Client: The target is the DUF2795 domain-containing protein from Paraburkholderia unamae: MPASSIPEEPIDLQFSDVLREVRWPANKDELVDAARTAGASNEVLGILDGMPEQDYPNVDSVTRLIGSNYGPGIGA

The starting antibody Fv is: VH: EVQLVESGGGLVQPGGSLRLSCAASGFTLSSYYMHWVRQAPGKGLEWVASIRADDDYTSYADSVKGRFTISADTSKNTAYLQMNSLRAEDTAVYYCARPDFPILFDGTIFPEGYWGQGTLVTVSS VL: DIQMTQSPSSLSASVGDRVTITCRASQSIDTRLAWYQQKPGKAPKLLIYSARILRSGVPSRFSGSRSGTDFTLTISSLQPEDFATYYCQQHYSTPLTFGQGTKVEIK

The two are predicted to dock like this:
Amino acid sequence: MPASSIPEEPIDLQFSDVLREVRWPANKDELVDAARTAGASNEVLGILDGMPEQDYPNVDSVTRLIGSNYGPGIGA
Amino acid sequence: EVQLVESGGGLVQPGGSLRLSCAASGFTLSSYYMHWVRQAPGKGLEWVASIRADDDYTSYADSVKGRFTISADTSKNTAYLQMNSLRAEDTAVYYCARPDFPILFDGTIFPEGYWGQGTLVTVSS
Amino acid sequence: DIQMTQSPSSLSASVGDRVTITCRASQSIDTRLAWYQQKPGKAPKLLIYSARILRSGVPSRFSGSRSGTDFTLTISSLQPEDFATYYCQQHYSTPLTFGQGTKVEIK
């Protein structure tokens, strides 16, 4: 890709990038902060911010929750 | 690109009826809450009604309950506001609005990132 | 119903000034507070949601904060294009109530 034109990553890749670097357990505010640091899109920030306030023990607890609300194909 | 276009505003006598339309493009209406918000001339913003198009859940401001009906036609990707028994105090610019995010979690409401241009409703003798 | 009390109703400030607008909720709304900017003849523009999250494309001079049921919009260095009316809105539960608005006038 040209160095001056880098398209925004697909949403599922952005989630992947954010969740890979998280120190678990994490709450939604910590996930939102991690996403901000990773440069995630406003859509990713909003989804993470909308999650219930609780401690999430691992990446699976987050991806299952997000998948159940979007259904099959989350991150499309 | 997300667009919302209101239509159907105009001059109407008290007691009359109008139907406003909000034609949506760039997204699937059934994935979002849709809202109507109005603004009387020189006044602030007032929420009017909301619909969750996927399950027909609706809610209304007390000032319009029983007189206005919000609906959605997913085949036309259009939301509607049927306004009956109109009063002078209903005079306003009516905006349709969509949240930045689709329906994700029960009980989570996101604020309106996308707004139409507004359609003026004037209720006057 | 959740009432949003916004203050001040208007203010005048110079370019470069720090401007602060406040909103108080009549009951707990968690973090579910949005800030909108509206210019005459235009639809509102969402600036901030969930008290502190800046919408993409909004200049970084805008920020939001929360202390209990008290919420603040800050413009760190006022610009000529920031002349507008600002509204808070709770997005916790219906009815989705707005504050009364704050008109910001540039000297």

Where do they meet?

Consultant: Mainly along the target's helical stretch from Asn42 to Gly50. In CDR-H3, VH Phe101, Leu104, Phe105 and Phe110 cover a surface that includes Gly46, Ile47, Met51, Leu65 and Tyr70. Alongside, VL Arg32 and Ser50 make polar contacts with Asp49.

Numbering is sequential along each chain, and residues without a VH or VL label are the target's. All structures and binding effects here are computed, not measured.

Client: Does VL Ile53Trp bind less well than the starting design?

Consultant: Yes, less well, by prediction. VL Ile53, in CDR-L2, rests against Asp49, whereas the tryptophan design has no reliable pose. The large indole may not fit against the helix.

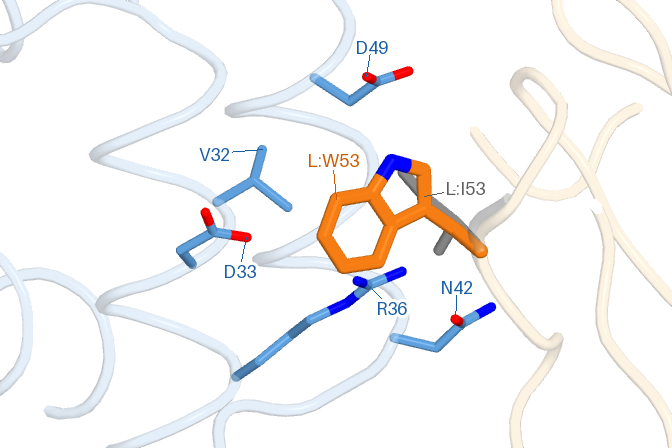
VL Ile53Trp overlaid on the earlier pose near Arg36, Asn42 and Asp49, with the old side chain gray, the new one orange and target residues blue. Dashes in these pictures mark polar contacts in a single prediction; the discussion ignores those that don't recur across predictions.

Client: Is combining VH Phe110Tyr, VL Asp30Tyr and VL Tyr49Leu an improvement?

Consultant: No, a predicted regression. Originally, VH Phe110 and the framework's VL Tyr49 both lie against Gly46, the tyrosine hydrogen-bonds to the Asn42 backbone, and VL Asp30 sits near the like-charged Glu53. Removing that repulsion might help, but leucine cannot supply tyrosine's hydroxyl. With no dependable pose, no single mutation can be blamed.

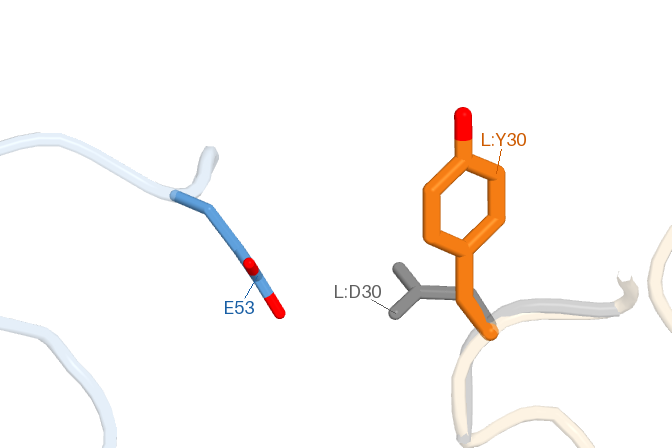
VL Asp30Tyr overlaid on the earlier pose beside Glu53.

Client: What's the verdict on VL Arg55Tyr?

Consultant: Neutral, with predicted binding about unchanged. Both side chains only graze Asn42, so this CDR-L2 position probably contributes little. The starting design remains the current lead.

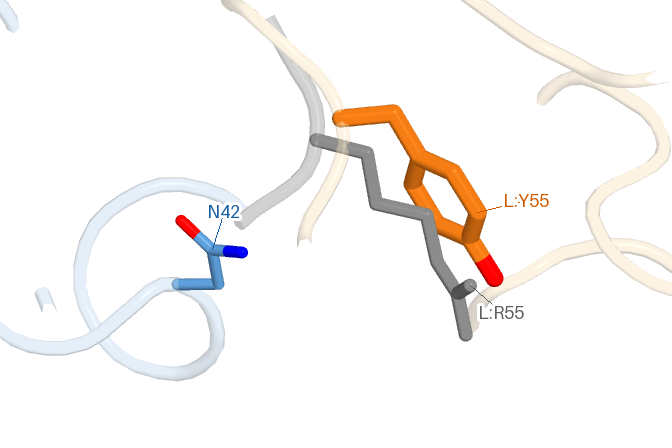
VL Arg55Tyr beside Asn42.

Client: With VH Ile103His, VH Glu112Phe and VL Ile53Leu, does the binder become less sticky?

Consultant: No, it is predicted to be far stickier, and all three mutations enter the current lead. VL Leu53 meets Leu45 instead of Asp49, a more natural partner for a hydrophobic side chain. Neither VH position touches the target steadily, before or after.

Elsewhere, VH Phe101 trades Asn42 for Ile47, VH Leu104 packs against Asn69, and VH Phe105 reaches Pro52. VH Phe110 leaves Gly46, and VL Arg32 loses its salt bridge to Asp49. This design alone cannot apportion the credit.

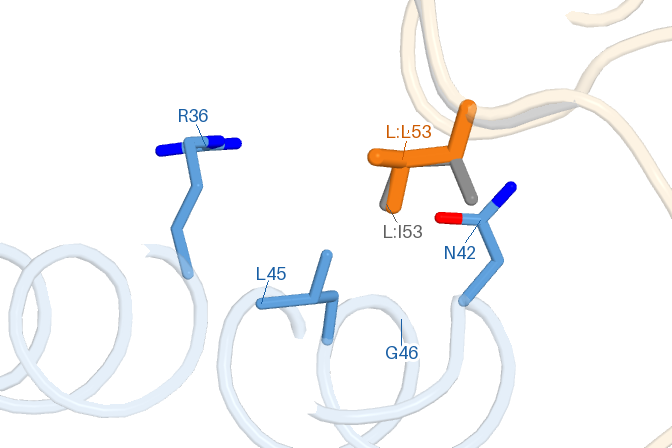
VL Ile53Leu near Asn42, Leu45 and Gly46, with the old binder overlaid on the new pose.

Client: Do VH Leu104Phe, VH Thr108Glu and VL Ser56Leu together weaken binding?

Consultant: Yes, severely, the prediction says, and no pose is trustworthy. In the current lead, VH Leu104 nestles against Ile47, Asn69 and Tyr70, VH Thr108 hydrogen-bonds to the Gly50 backbone, and VL Ser56 brushes Glu43. Glutamate cannot normally donate a hydrogen bond as threonine does and adds charge near an acidic surface, making it a plausible but unproven culprit.

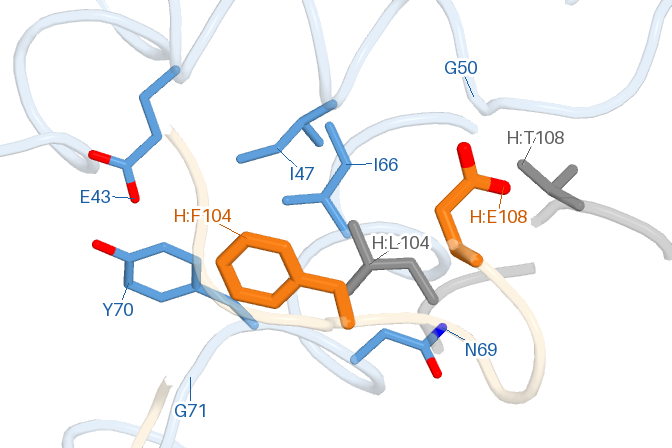
VH Leu104Phe and Thr108Glu with Ile47, Gly50, Asn69 and Tyr70.

Client: Does reverting with VL Leu53Ile improve things?

Consultant: No, computed binding falls back. Isoleucine keeps the Leu45 contact and adds Asp49, so touching more residues is not necessarily better. Leucine branches farther from the backbone, which may suit this spot. The reversal suggests VL Leu53 accounts for at least some of the earlier gain.

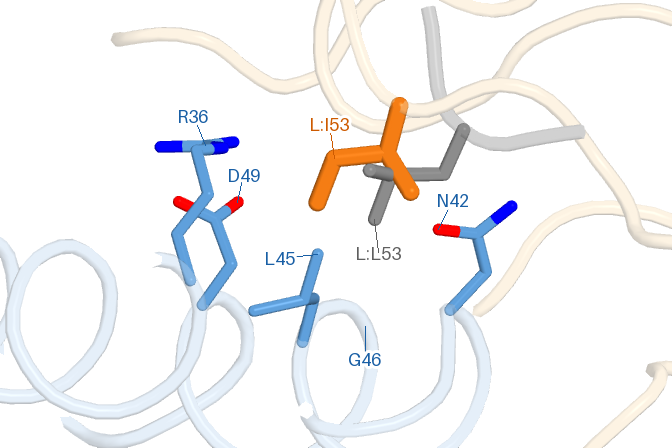
VL Leu53Ile near Leu45, Gly46 and Asp49.

Client: How does VL Arg32Lys fare?

Consultant: Favourably: predicted binding improves, and the lysine joins the current lead. Both residues at this CDR-L1 position hydrogen-bond to the Asp49 backbone and sit near the like-charged Lys28. Lysine gives up arginine's packing against Gly50 but restores the salt bridge to Asp49. Its compact charged tip may fit the carboxylate better.

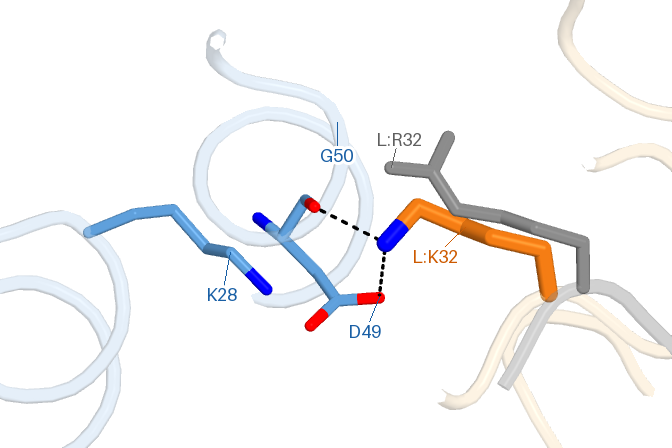
VL Arg32Lys with Lys28, Asp49 and Gly50.

Client: Do VH Phe101Leu, VH Phe105Met and VL Asp30Arg make it less sticky?

Consultant: Yes, far less sticky in the model, with no credible pose. In the current lead, VH Phe101 covers Glu43 and Ile47, while VH Phe105 spans Ile47, Gly50, Met51, Pro52, Leu65 and Ile66. VL Asp30 forms a salt bridge with Lys28. Losing two rigid rings could loosen the packing, and arginine could repel Lys28, but their effects cannot be separated.

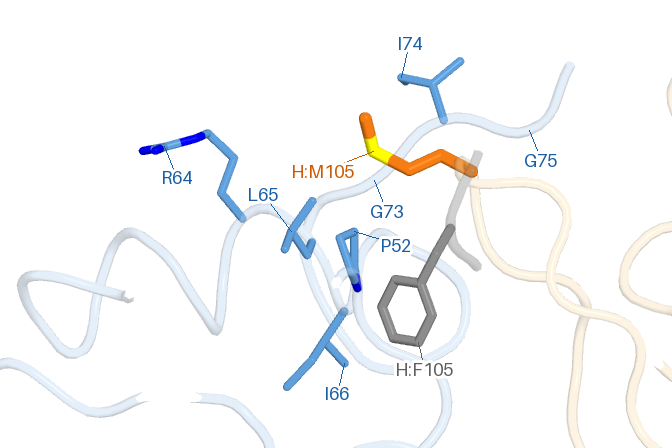
VH Phe105Met with Pro52, Leu65 and Ile66.

Client: Does VH Phe110Tyr alone bind less well than the current lead?

Consultant: Yes, it is expected to bind much less well. Phenylalanine lies against Ile47 and Gly50. Tyrosine keeps Gly50, packs against Gly46 and hydrogen-bonds to its backbone, but loses Ile47. Despite some new contacts elsewhere, VH Phe101 also leaves Ile47, and VH Pro102 and Leu104 leave Asn69. Accommodating the hydroxyl seems to disturb the loop's packing, at a cost the hydrogen bond does not repay.

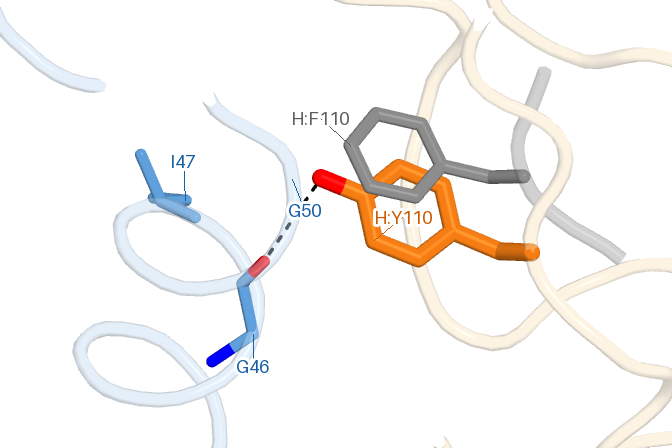
VH Phe110Tyr with Gly46, Ile47 and Gly50.

Client: Is VL Leu53Ile an improvement now that VL Lys32 is present?

Consultant: No, a large predicted regression. Both isomers touch Asn42 and Leu45, so the contacts don't explain it. The repeated preference for leucine suggests that shape matters here beyond hydrophobicity.

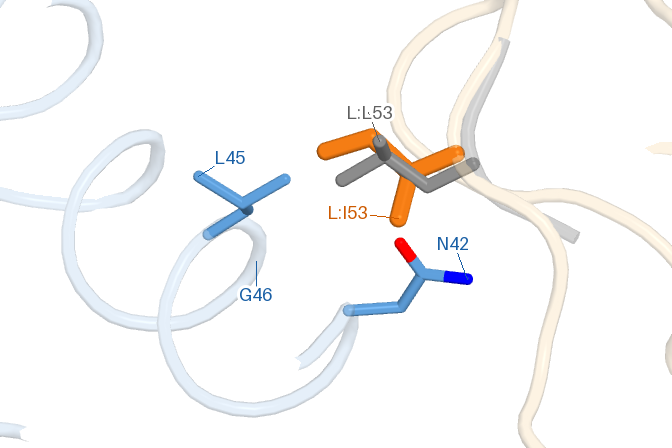
VL Leu53Ile with Asn42, Leu45 and Gly46.

Client: What's the verdict on VL Ser50Arg?

Consultant: Unfavourable, with much weaker predicted binding and no reliable pose. This CDR-L2 serine hydrogen-bonds to Asp49. Arginine could pair with aspartate in principle, but it may be too long for the space, and it adds positive charge near VL Lys32 and the target's Lys28.

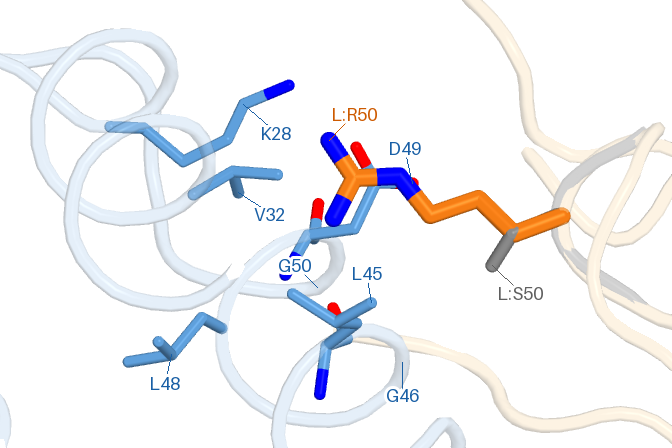
VL Ser50Arg overlaid on the earlier pose near Lys28, Leu45 and Asp49.

Client: With VH Phe101His, does the binder lose stickiness?

Consultant: Yes, a great deal, by computation. Phenylalanine packs against Glu43 and Ile47, while the histidine design finds no convincing pose. A smaller, more polar ring is probably a poor cover for Ile47, so aromaticity alone seems insufficient.

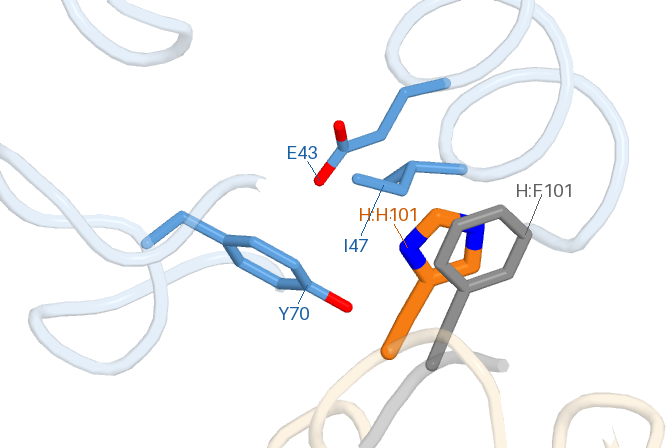
VH Phe101His with Glu43, Ile47 and Tyr70.

Client: Does VL Ser50Tyr bind less well?

Consultant: Yes, far less well in the prediction, and its pose is uncertain. Tyrosine retains a hydroxyl, but holds it much farther out than the serine that bonds to Asp49. Since charged and neutral large residues both fare badly, crowding is the simplest inference.

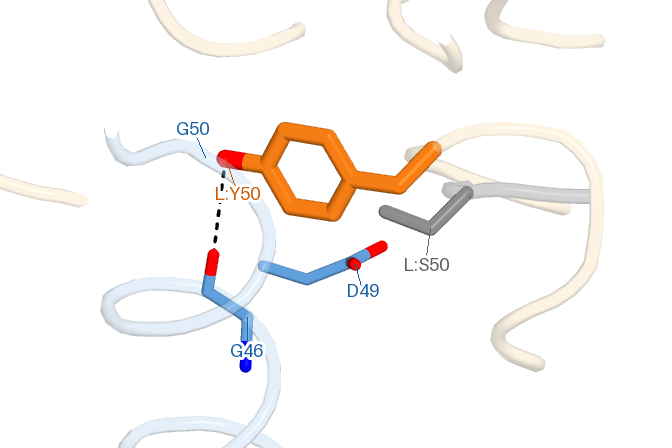
VL Ser50Tyr with Gly46, Asp49 and Gly50.

Client: Would VH Phe110Val be an improvement?

Consultant: No, predicted binding drops sharply, without a dependable pose. Valine is probably too short to replace the ring against Ile47 and Gly50, where glycine leaves the helix surface open. Together with the tyrosine result, this suggests a need for both reach and a nonpolar tip.

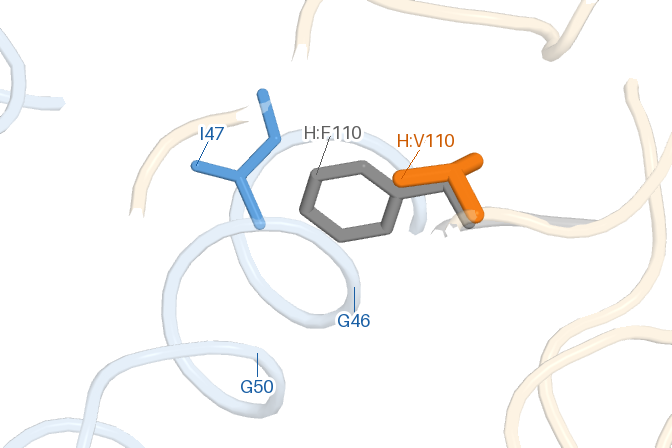
VH Phe110Val overlaid on the earlier pose near Gly46, Ile47 and Gly50.

Client: And the verdict on VH Asp100Leu?

Consultant: Favourable. Modelled binding improves, and this becomes the current lead. Neither residue steadily touches the target, and the only contact change is VL Tyr49 leaving Gly46, so contacts don't account for the gain. Leucine might support the CDR-H3 conformation, or removing a negative charge might suit this acidic target.

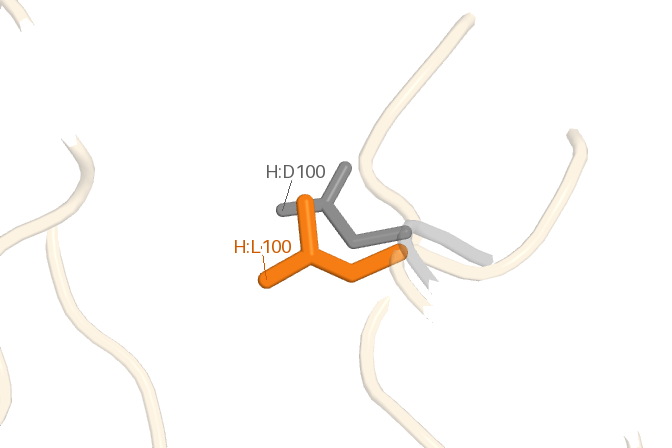
VH Asp100Leu, with no target residue close enough to be drawn.

Client: Is the binder less sticky with VH Leu104Phe, VL Lys32Arg and VL Leu53Ile?

Consultant: Yes, it is predicted to be much less sticky. VH Phe104 keeps leucine's contacts with Ile47, Ile66, Asn69 and Tyr70, and VL Ile53 still meets Asn42 and Leu45. VL Arg32, however, loses the Asp49 salt bridge. VL Tyr49 drops its hydrogen bond to the Glu43 backbone while regaining Gly46, and VL Ser50 bonds to Asp49. Both VL mutations undo favoured choices, so the phenylalanine need not be responsible.

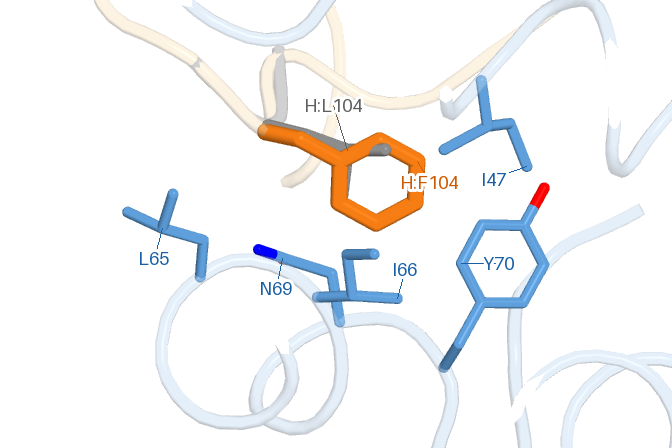
VH Leu104Phe with Ile47, Ile66, Asn69 and Tyr70.

Client: Do VH Leu104Phe, VH Phe105Ser and VL Tyr49Trp weaken binding?

Consultant: Yes, greatly, as modelled. VH Ser105 has no steady contact where phenylalanine covered a broad patch. VH Phe104 leaves Asn69 and takes over Gly50, Met51 and Leu65, while VH Phe101 and Pro102 gain contacts with Tyr70. VL Trp49 rests on Glu43 and Gly46, without tyrosine's hydrogen bonds to the Asn42 and Glu43 backbone. One ring apparently stands in only partly for the leucine and phenylalanine pair, though the lost hydrogen bonds could also matter.

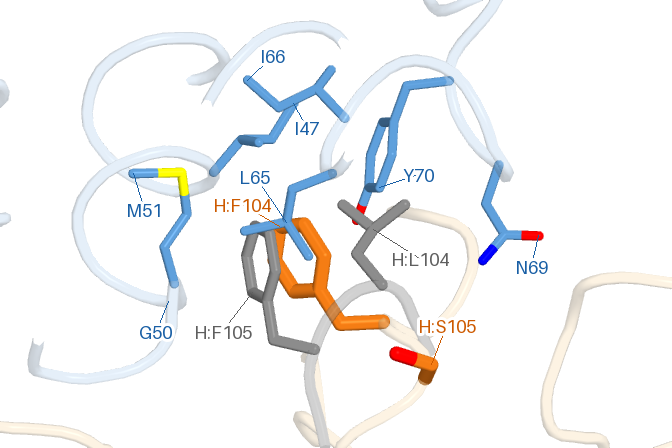
VH Leu104Phe and Phe105Ser with Ile47, Met51, Leu65 and Tyr70.

Client: Which design is best overall?

Consultant: The one carrying VH Asp100Leu, Ile103His and Glu112Phe with VL Arg32Lys and Ile53Leu. It is predicted to bind far better than the start, with moderate confidence in its interface. Its sequence is: VH: EVQLVESGGGLVQPGGSLRLSCAASGFTLSSYYMHWVRQAPGKGLEWVASIRADDDYTSYADSVKGRFTISADTSKNTAYLQMNSLRAEDTAVYYCARPLFPHLFDGTIFPFGYWGQGTLVTVSS VL: DIQMTQSPSSLSASVGDRVTITCRASQSIDTKLAWYQQKPGKAPKLLIYSARLLRSGVPSRFSGSRSGTDFTLTISSLQPEDFATYYCQQHYSTPLTFGQGTKVEIK

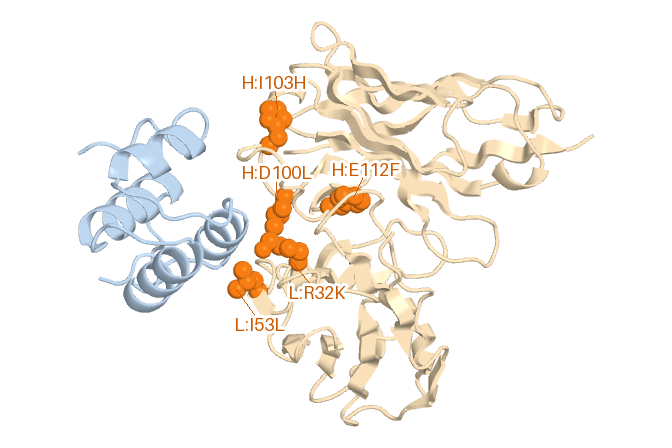
The final complex, with the target pale blue, the binder pale orange and side chains differing from the start as orange spheres.

Client: So what does this target want from a binder?

Consultant: The predictions favour hydrophobic CDR-H3 side chains around Ile47 and Gly50. Phenylalanine suits VH 101 and 110, where each single replacement fares badly. VH Phe105 reaches across to Met51, Pro52, Leu65 and Ile66, VH Leu104 meets Asn69 and Tyr70, and VH Thr108 bonds to the Gly50 backbone, although these three are only changed in combinations.

On the light chain, they favour lysine at VL 32 to pair with Asp49, a small serine at VL 50, and leucine at VL 53 against Leu45. VL Tyr49 supplies hydrogen bonds to the Asn42 and Glu43 backbone, and VL Asp30 pairs with Lys28, again without isolated evidence. Away from direct contact, leucine is preferred to aspartate at VH 100.

They argue against bulk at VL 50, isoleucine or tryptophan at VL 53, and smaller or more polar replacements at VH 101 and 110, even when a replacement offers a new hydrogen bond.